Target, a carrier domain-containing protein from Vibrionaceae: MNRLEAESENAVAAKDILPTMSLRDDLGMDSMQAVSLTLDLEDSLSISIDDEDLVKLTTVNDLLEIIELKLSEKDG

Starting binder, a nanobody (VHH): QVQLQESGGGLVQAGGSLRLSCTASGRTSGIKAVGWFRQAPGKDREFVAAILWRVDYTDNAGSVKGRFTISRDNAKNTVYLQMNSLKPEDTAVYYCAAVVKEVRGPPPFTIYWGQGTQVTVSS

Predicted complex (target, then binder):
Amino acid sequence: MNRLEAESENAVAAKDILPTMSLRDDLGMDSMQAVSLTLDLEDSLSISIDDEDLVKLTTVNDLLEIIELKLSEKDG
Amino acid sequence: QVQLQESGGGLVQAGGSLRLSCTASGRTSGIKAVGWFRQAPGKDREFVAAILWRVDYTDNAGSVKGRFTISRDNAKNTVYLQMNSLKPEDTAVYYCAAVVKEVRGPPPFTIYWGQGTQVTVSS
């Protein structure tokens, strides 16, 4: 959540971020910001997020699901 | 270590068209996305459009949707912004930017900026 707060143009605080929020419409993220966020997450979590995965991300929940998936692939 | 050079700016009458180019040089293998931003005098820099480097995905700000088209030519390391139906409100310095993956962080990326190219739309 702290990474979403840092990338948000709408200045949404981490405690106010909801899983149903749209990355673009609610958090104000353009694609340059979205790419930057995924690179931070890949580094922090030691996972790989493909560009094809990135283009499918619409909401905060979508992001959380792909992170969970990629973490399970890293472990399994 | 990535350099971006914009070109194609100039003066155009309202309703006209311009095509901007952004050519990347240096260590370009890490480029993930290239975008255009603009800044009018006295205003904050705003997002215009972006394209992902390795997949067919583009993103446009609502204010330019339907009028501006971003495209790329990977062989030339160049991104284009086709600007049609130009309005005086589009007058600004247009900046090219690239998000480049770095091997080491933090941060694990760097954003490189060009010097900007002036676009002036007269009424």
């Amino acid at each position: 959540m702290n990474r979403l707060e840092a990338e948000s143009e709408n200045a949404v605080a981490a405690k106010d971020i909801l899983p149903t929020m749209s990355l673009r419409d609610d958090l104000g993220m353009d694609s340059m910001q979205a790419v930057s966020l995924t690179l931070d997450l890949e580094d922090s979590l030691s996972i790989s997020i493909d560009d094809e995965d990135l283009v499918k991300l619409t909401t905060v929940n979508d992001l959380l699901e792909i992170i969970e998936l990629k973490l399970s692939e890293k472990d399994g | 270590q990535v350099q971006l050079q914009e070109s194609g700016g100039g003066l155009v009458q309202a309703g006209g068209s311009l095509r901007l180019s952004c050519t990347a040089s240096g260590r370009t293998s890490g480029i993930k996305a290239v975008g255009w931003f603009r800044q009018a005098p006295g205003k904050d820099r705003e997002f215009v459009a972006a394209i992902l480097w390795r997949v067919d995905y583009t993103d446009n700000a609502g204010s330019v949707k339907g009028r501006f088209t971003i495209s790329r030519d990977n062989a030339k390391n160049t991104v284009y912004l086709q600007m049609n139906s130009l309005k005086p409100e589009d007058t600004a310095v247009y900046y090219c930017a690239a998000v480049v993956k770095e091997v080491r962080g933090p941060p694990p990326f760097t954003i490189y900026w060009g010097q900007g190219t002036q676009v002036t739309v007269s009424s």

The site was mostly helical. Target M32, V35, L39, L54 and V55 offered nonpolar surface, bordered by R24, S31, S36 and acidic residues including D30, D40, D43 and D51. Numbering runs sequentially along each chain, without an antibody scheme.

Nothing was measured: the structures were predicted, and each effect on binding was a computational judgment of the modelled interface.

## Candidate 1

The starting design, serving as the first lead, received K101→I + P108→H in CDR3. Both original residues touched target L39, and P108 also met D40 and D43. The candidate ranked worse. I101 still reached L39, but H108 kept only D43. Losing proline's compact fit may have mattered, as may removing a positive charge near an acidic surface.

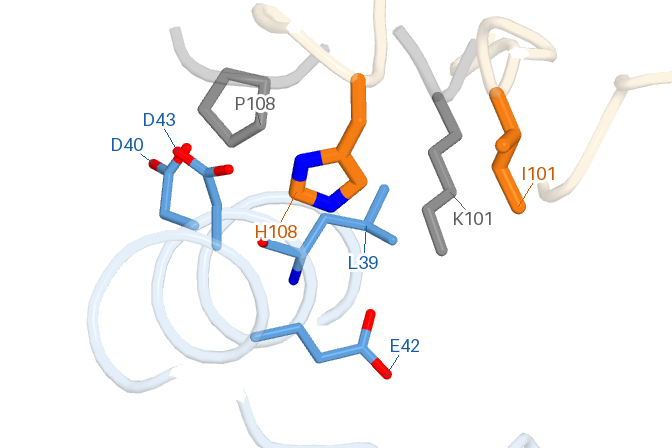
K101→I + P108→H beside target L39, D40, E42 and D43, with old side chains gray, new ones orange and target residues blue. Here and below, any dashes link polar atoms that lie close in one sampled model; the text goes by what most predictions agree on, which may be fewer bonds.

## Candidate 2

V99→L lengthened a CDR3 side chain resting on target M32 and V35. The ranking hardly moved. Leucine added target S36, but binder K32 lost target V35 and binder F109 lost target D40, so the changes may have cancelled.

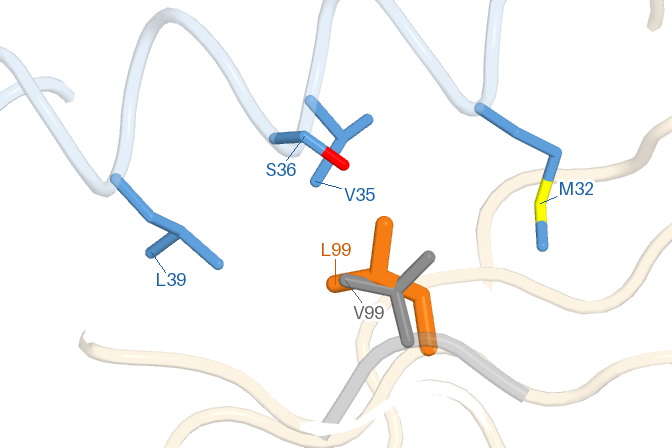
V99→L with target M32, V35, S36 and L39.

## Candidate 3

In CDR2, L52→M replaced a leucine lying against target L54. The modelled interface improved, making this the current lead. Methionine gave up L54 for target V35, D51 and V55. Its flexible, unbranched chain probably fitted this partly nonpolar surface more closely.

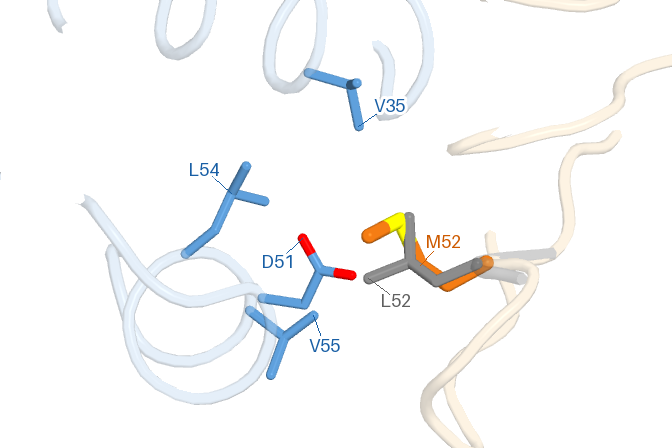
L52→M with target V35, D51, L54 and V55.

## Candidate 4

A50→V + D59→N + F109→W came next. Binder A50 touched target M32, and F109 lay against target S36, L39 and D40. Binder D59 formed a salt bridge with target R24 and hydrogen bonds to the side chain and backbone of target S31.

The predicted effect was strongly negative. V50 added target S31, and W109 hydrogen-bonded to target D40 and the S36 backbone, but N59 retained only a side-chain hydrogen bond to S31. The lost salt bridge was a plausible cause, though the larger side chains could have contributed.

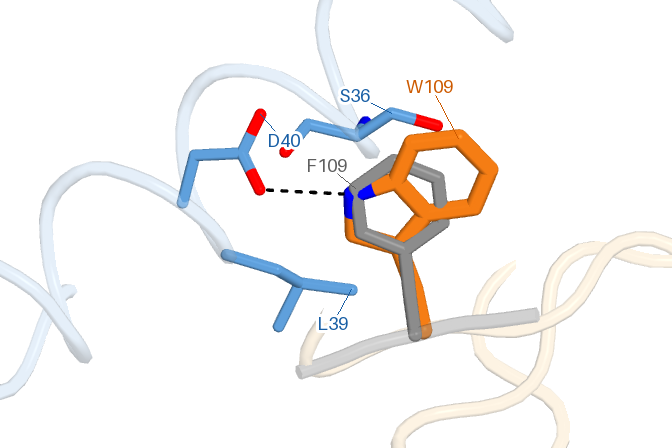
F109→W with target S36, L39 and D40.

## Candidate 5

G35→T + F109→M altered a binder glycine that grazed target M32 and the ring against target S36, L39 and D40. The modelled interface deteriorated sharply. T35 met target M32, as did binder I111 and W113, while binder A50 lost it. M109 did not reach D40, and binder D59 lost its backbone hydrogen bond to target S31. Added bulk near M32 may have shifted the fit, but neither mutation was tested alone.

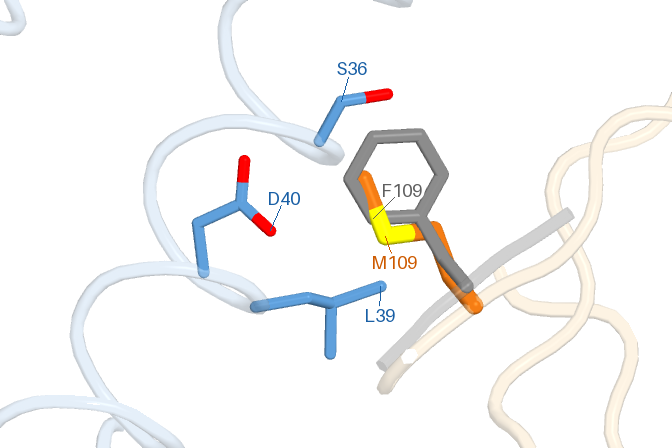
F109→M with target S36, L39 and D40.

## Candidate 6

V99→I added a carbon to the binder residue touching target M32 and V35. The predicted effect was neutral. Isoleucine kept both partners, while binder K32 lost target V35. The extra bulk apparently offered little.

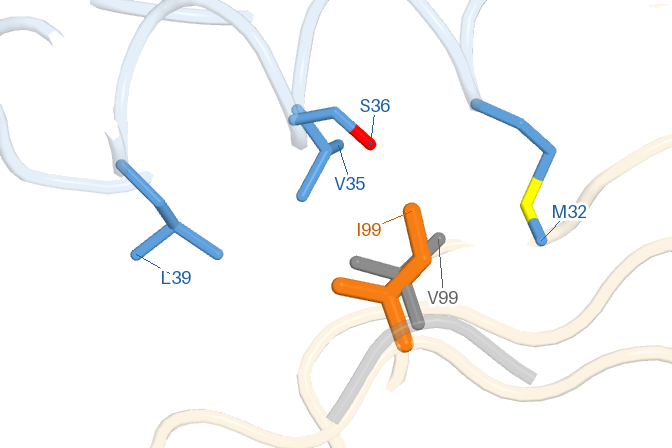
V99→I with target M32, V35, S36 and L39.

## Candidate 7

D59→E + P107→H changed the binder's link to target R24 and S31, along with a CDR3 proline that had no stable target contact. This candidate ranked better and became the current lead. E59 preserved the salt bridge and both hydrogen bonds, and also rested against target R24 and D30. H107 stayed off the target. Glutamate's longer reach with the same charge was the likelier explanation, although the pair was never separated.

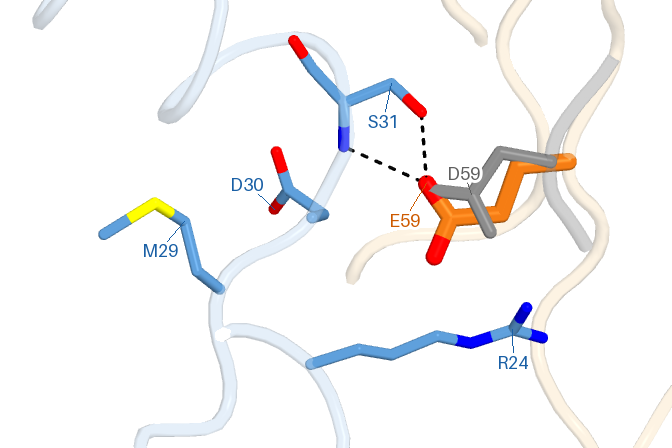
D59→E with target R24, M29, D30 and S31.

## Candidate 8

In A33→L + Y57→F, the binder's alanine had only brushed target M32 and V35, while its tyrosine touched target V55. The modelled interface deteriorated. F57 kept its partner, and L33 pressed against target S31, M32 and V35. Neighbouring contacts rearranged: binder K32 and M52 lost target V35, and binder A50 lost target M32. Leucine may have crowded them, though a cost from removing the tyrosine hydroxyl could not be excluded.

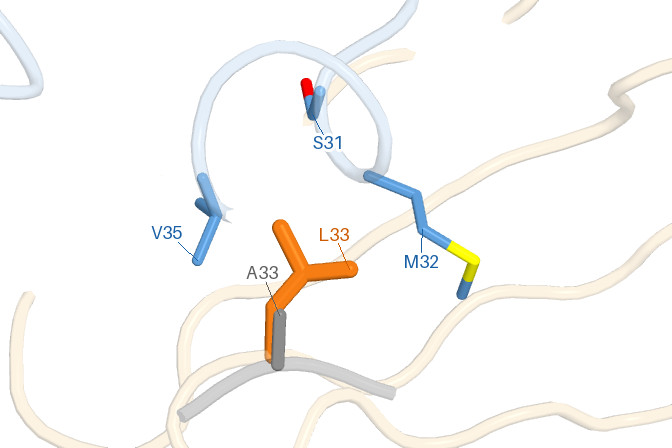
A33→L with target S31, M32 and V35.

## Candidate 9

V99→I was tried again, now on the lead carrying E59 and H107, where valine still touched target M32 and V35. It ranked about level with that lead. As before, isoleucine held both contacts and binder K32 lost target V35, suggesting that similar nonpolar side chains were interchangeable here.

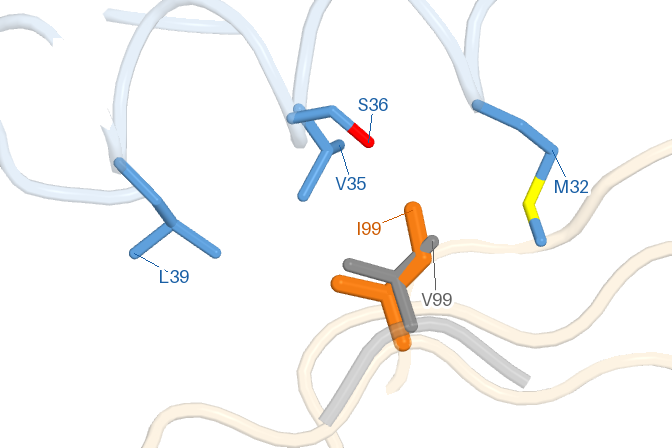
V99→I with target M32, V35, S36 and L39.

## Candidate 10

Three mutations came together in K32→R + A98→W + V99→I. Binder K32 touched target V35 and L39 and formed a salt bridge with target D51. Binder A98 grazed target M32, and V99 lay on target M32 and V35.

The predicted effect was positive, and all three entered the current lead. R32 kept only L39, W98 had no lasting target contact, and I99 kept valine's partners. Meanwhile binder R54 took over the salt bridge to D51, and binder A33 settled against target V35. Since V99→I alone had been neutral, the gain probably involved the other mutations, perhaps through repositioned loops.

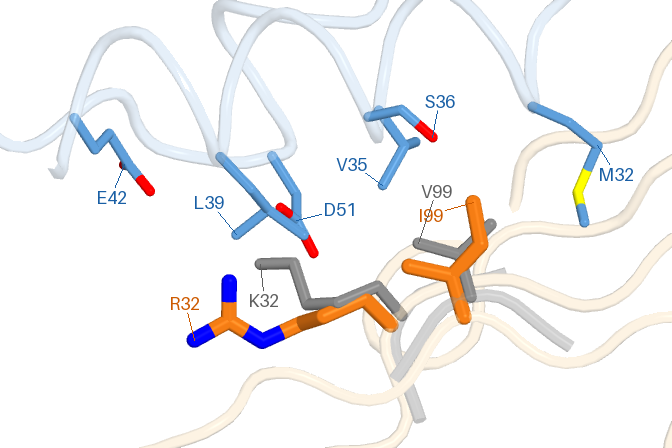
K32→R and V99→I with target M32, V35, S36, L39, E42 and D51.

## Candidate 11

E59→H + F109→Y replaced the binder glutamate linked to target R24, D30 and S31, and the ring now touching target S36 and L39. The candidate ranked far worse. Y109 kept the same partners, and H59 hydrogen-bonded to R24 and S31, but the salt bridge was gone. As with N59, this suggested a need for negative charge, although both candidates also changed binder position 109.

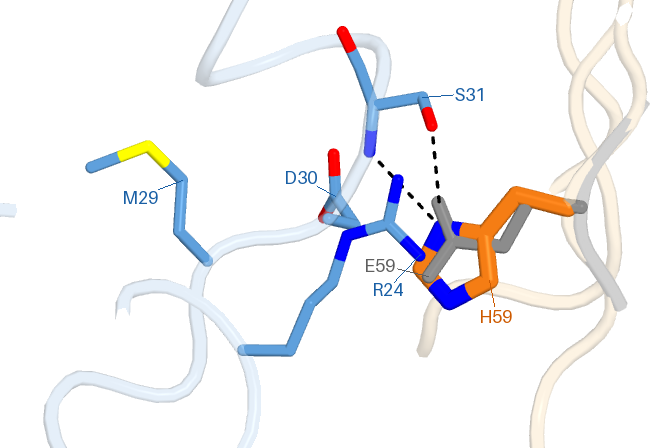
E59→H with target R24, M29, D30 and S31.

## Candidate 12

A33→P changed the CDR1 alanine resting on target V35. A strongly negative predicted effect followed. Proline added target M32, but binder I99 lost target V35 and binder E59 packed less closely against target S31. The ring may have been too bulky here or strained the loop backbone.

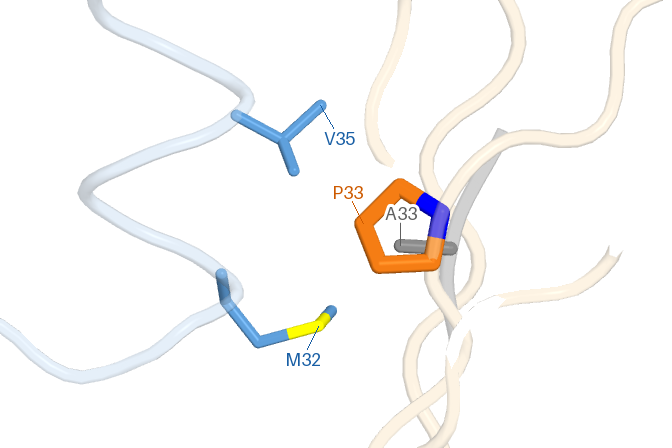
A33→P with target M32 and V35.

## Candidate 13

A33→Y put an aromatic ring in place of the same alanine against target V35. The modelled interface deteriorated markedly. Tyrosine touched target S31, M32 and V35, hydrogen-bonding to S31 and the M32 backbone. However, binder F47 and E59 lost target D30, and binder A50 lost target M32. Together with leucine and proline, this suggested that larger residues here gained contacts at their neighbours' expense.

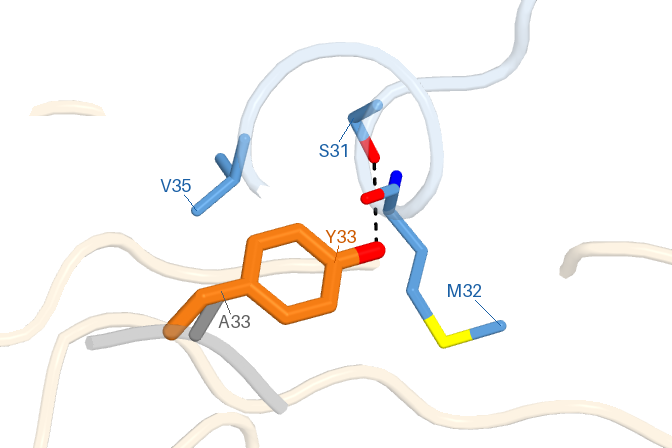
A33→Y with target S31, M32 and V35.

## Candidate 14

V55→K introduced a positive charge at a binder position touching target D51 and E52. It ranked far below the current lead. Lysine formed a salt bridge with E52 and reached target V55, while binder R32 gained salt bridges to target E42 and D51. But binder M52 lost target V55, and binder R54 lost D51. The new charge pairs apparently could not offset the disturbance to CDR2.

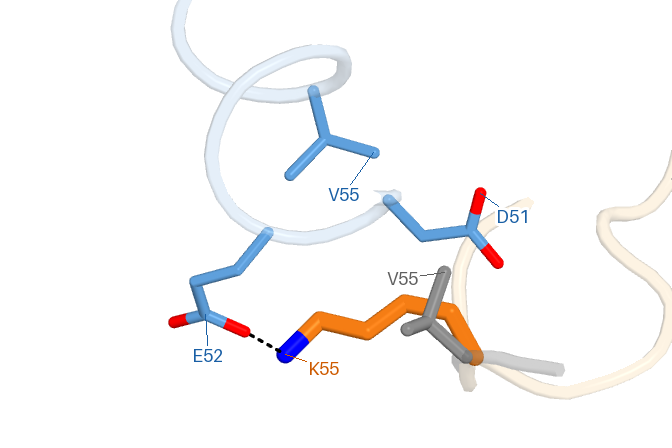
Binder V55→K with target D51, E52 and V55.

## Candidate 15

Y57→K replaced the CDR2 ring lying on target V55. The predicted effect was negative. Lysine still touched that valine, and binder M52 gained target L54, so the contacts did not explain the decline. A flexible, charged chain may have covered the nonpolar surface less well.

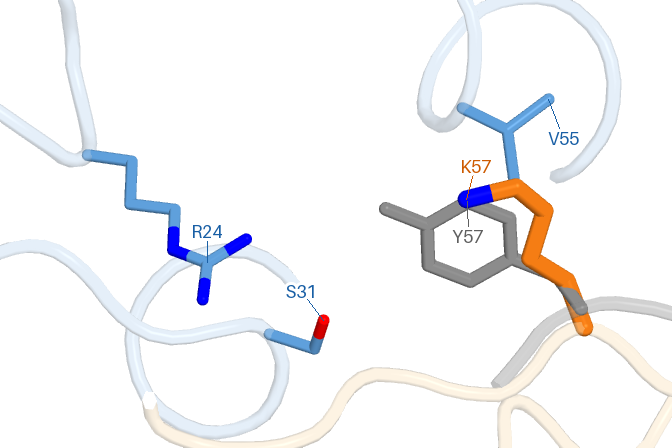
Y57→K with target R24, S31 and V55.

## Candidate 16

V55→H + F109→W enlarged the binder valine against target D51 and E52 and the ring against target S36 and L39. The modelled interface deteriorated greatly. H55 added target V55, and W109 again hydrogen-bonded to target D40 and the S36 backbone. As with K55, binder R32 gained salt bridges while binder M52 lost target V55 and binder R54 lost target D51. The repeated pattern pointed to crowding at binder position 55, though tryptophan may have shared the cost.

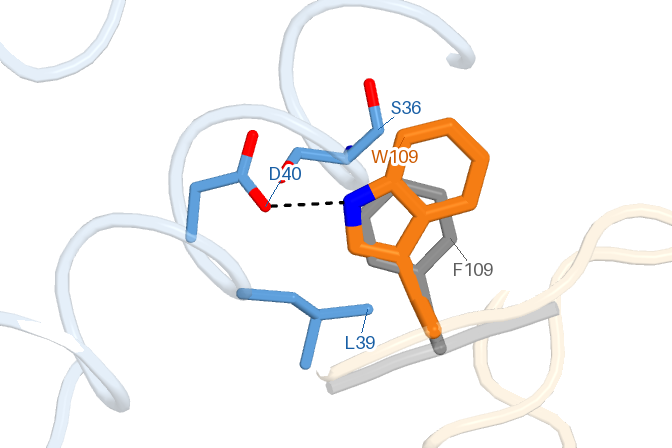
F109→W with target S36, L39 and D40.

## The final design

Candidate 10 was the best overall, carrying K32→R + L52→M + D59→E + A98→W + V99→I + P107→H. It ranked far better than the start, and its interface was predicted with moderate confidence.

Final sequence: QVQLQESGGGLVQAGGSLRLSCTASGRTSGIRAVGWFRQAPGKDREFVAAIMWRVDYTENAGSVKGRFTISRDNAKNTVYLQMNSLKPEDTAVYYCAWIVKEVRGPHPFTIYWGQGTQVTVSS

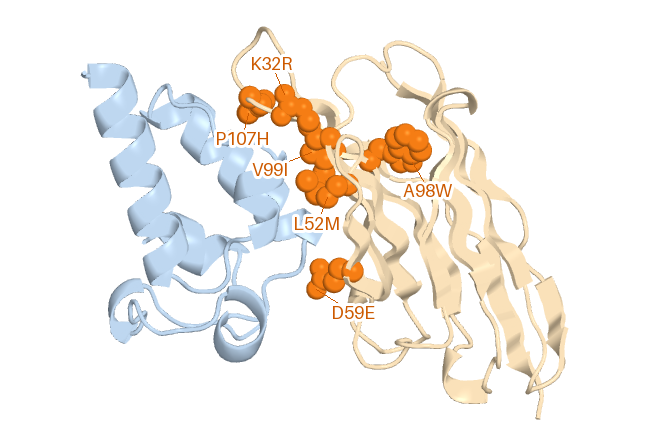
The whole final complex, with the target pale blue, the binder pale orange and side chains that differ from the start as orange spheres.

## What the predictions favored

The predictions favored nonpolar cover over target M32, V35 and L39, supplied by binder A33, F37, A50, I99, P108 and F109, with R32 and K101 also lying against L39. Binder position 99 tolerated valine, leucine or isoleucine. In CDR2, flexible M52 was the only gain traced to a single mutation, and it sat alongside compact V55 and aromatic Y57.

At the polar edges, the favored arrangement had an acidic residue at binder position 59, probably best as glutamate, facing target R24 and S31. Binder F47 lay against target D30, and binder R54 paired with target D51.

The predictions argued against enlarging binder positions 33 or 55 and against lysine at 57. Removing the charge at 59 or replacing G35, A50, K101, P108 or F109 also fared poorly, but only in combinations, so their individual costs remained uncertain. Extra hydrogen bonds and salt bridges did not lift a candidate when they came with the loss of established contacts.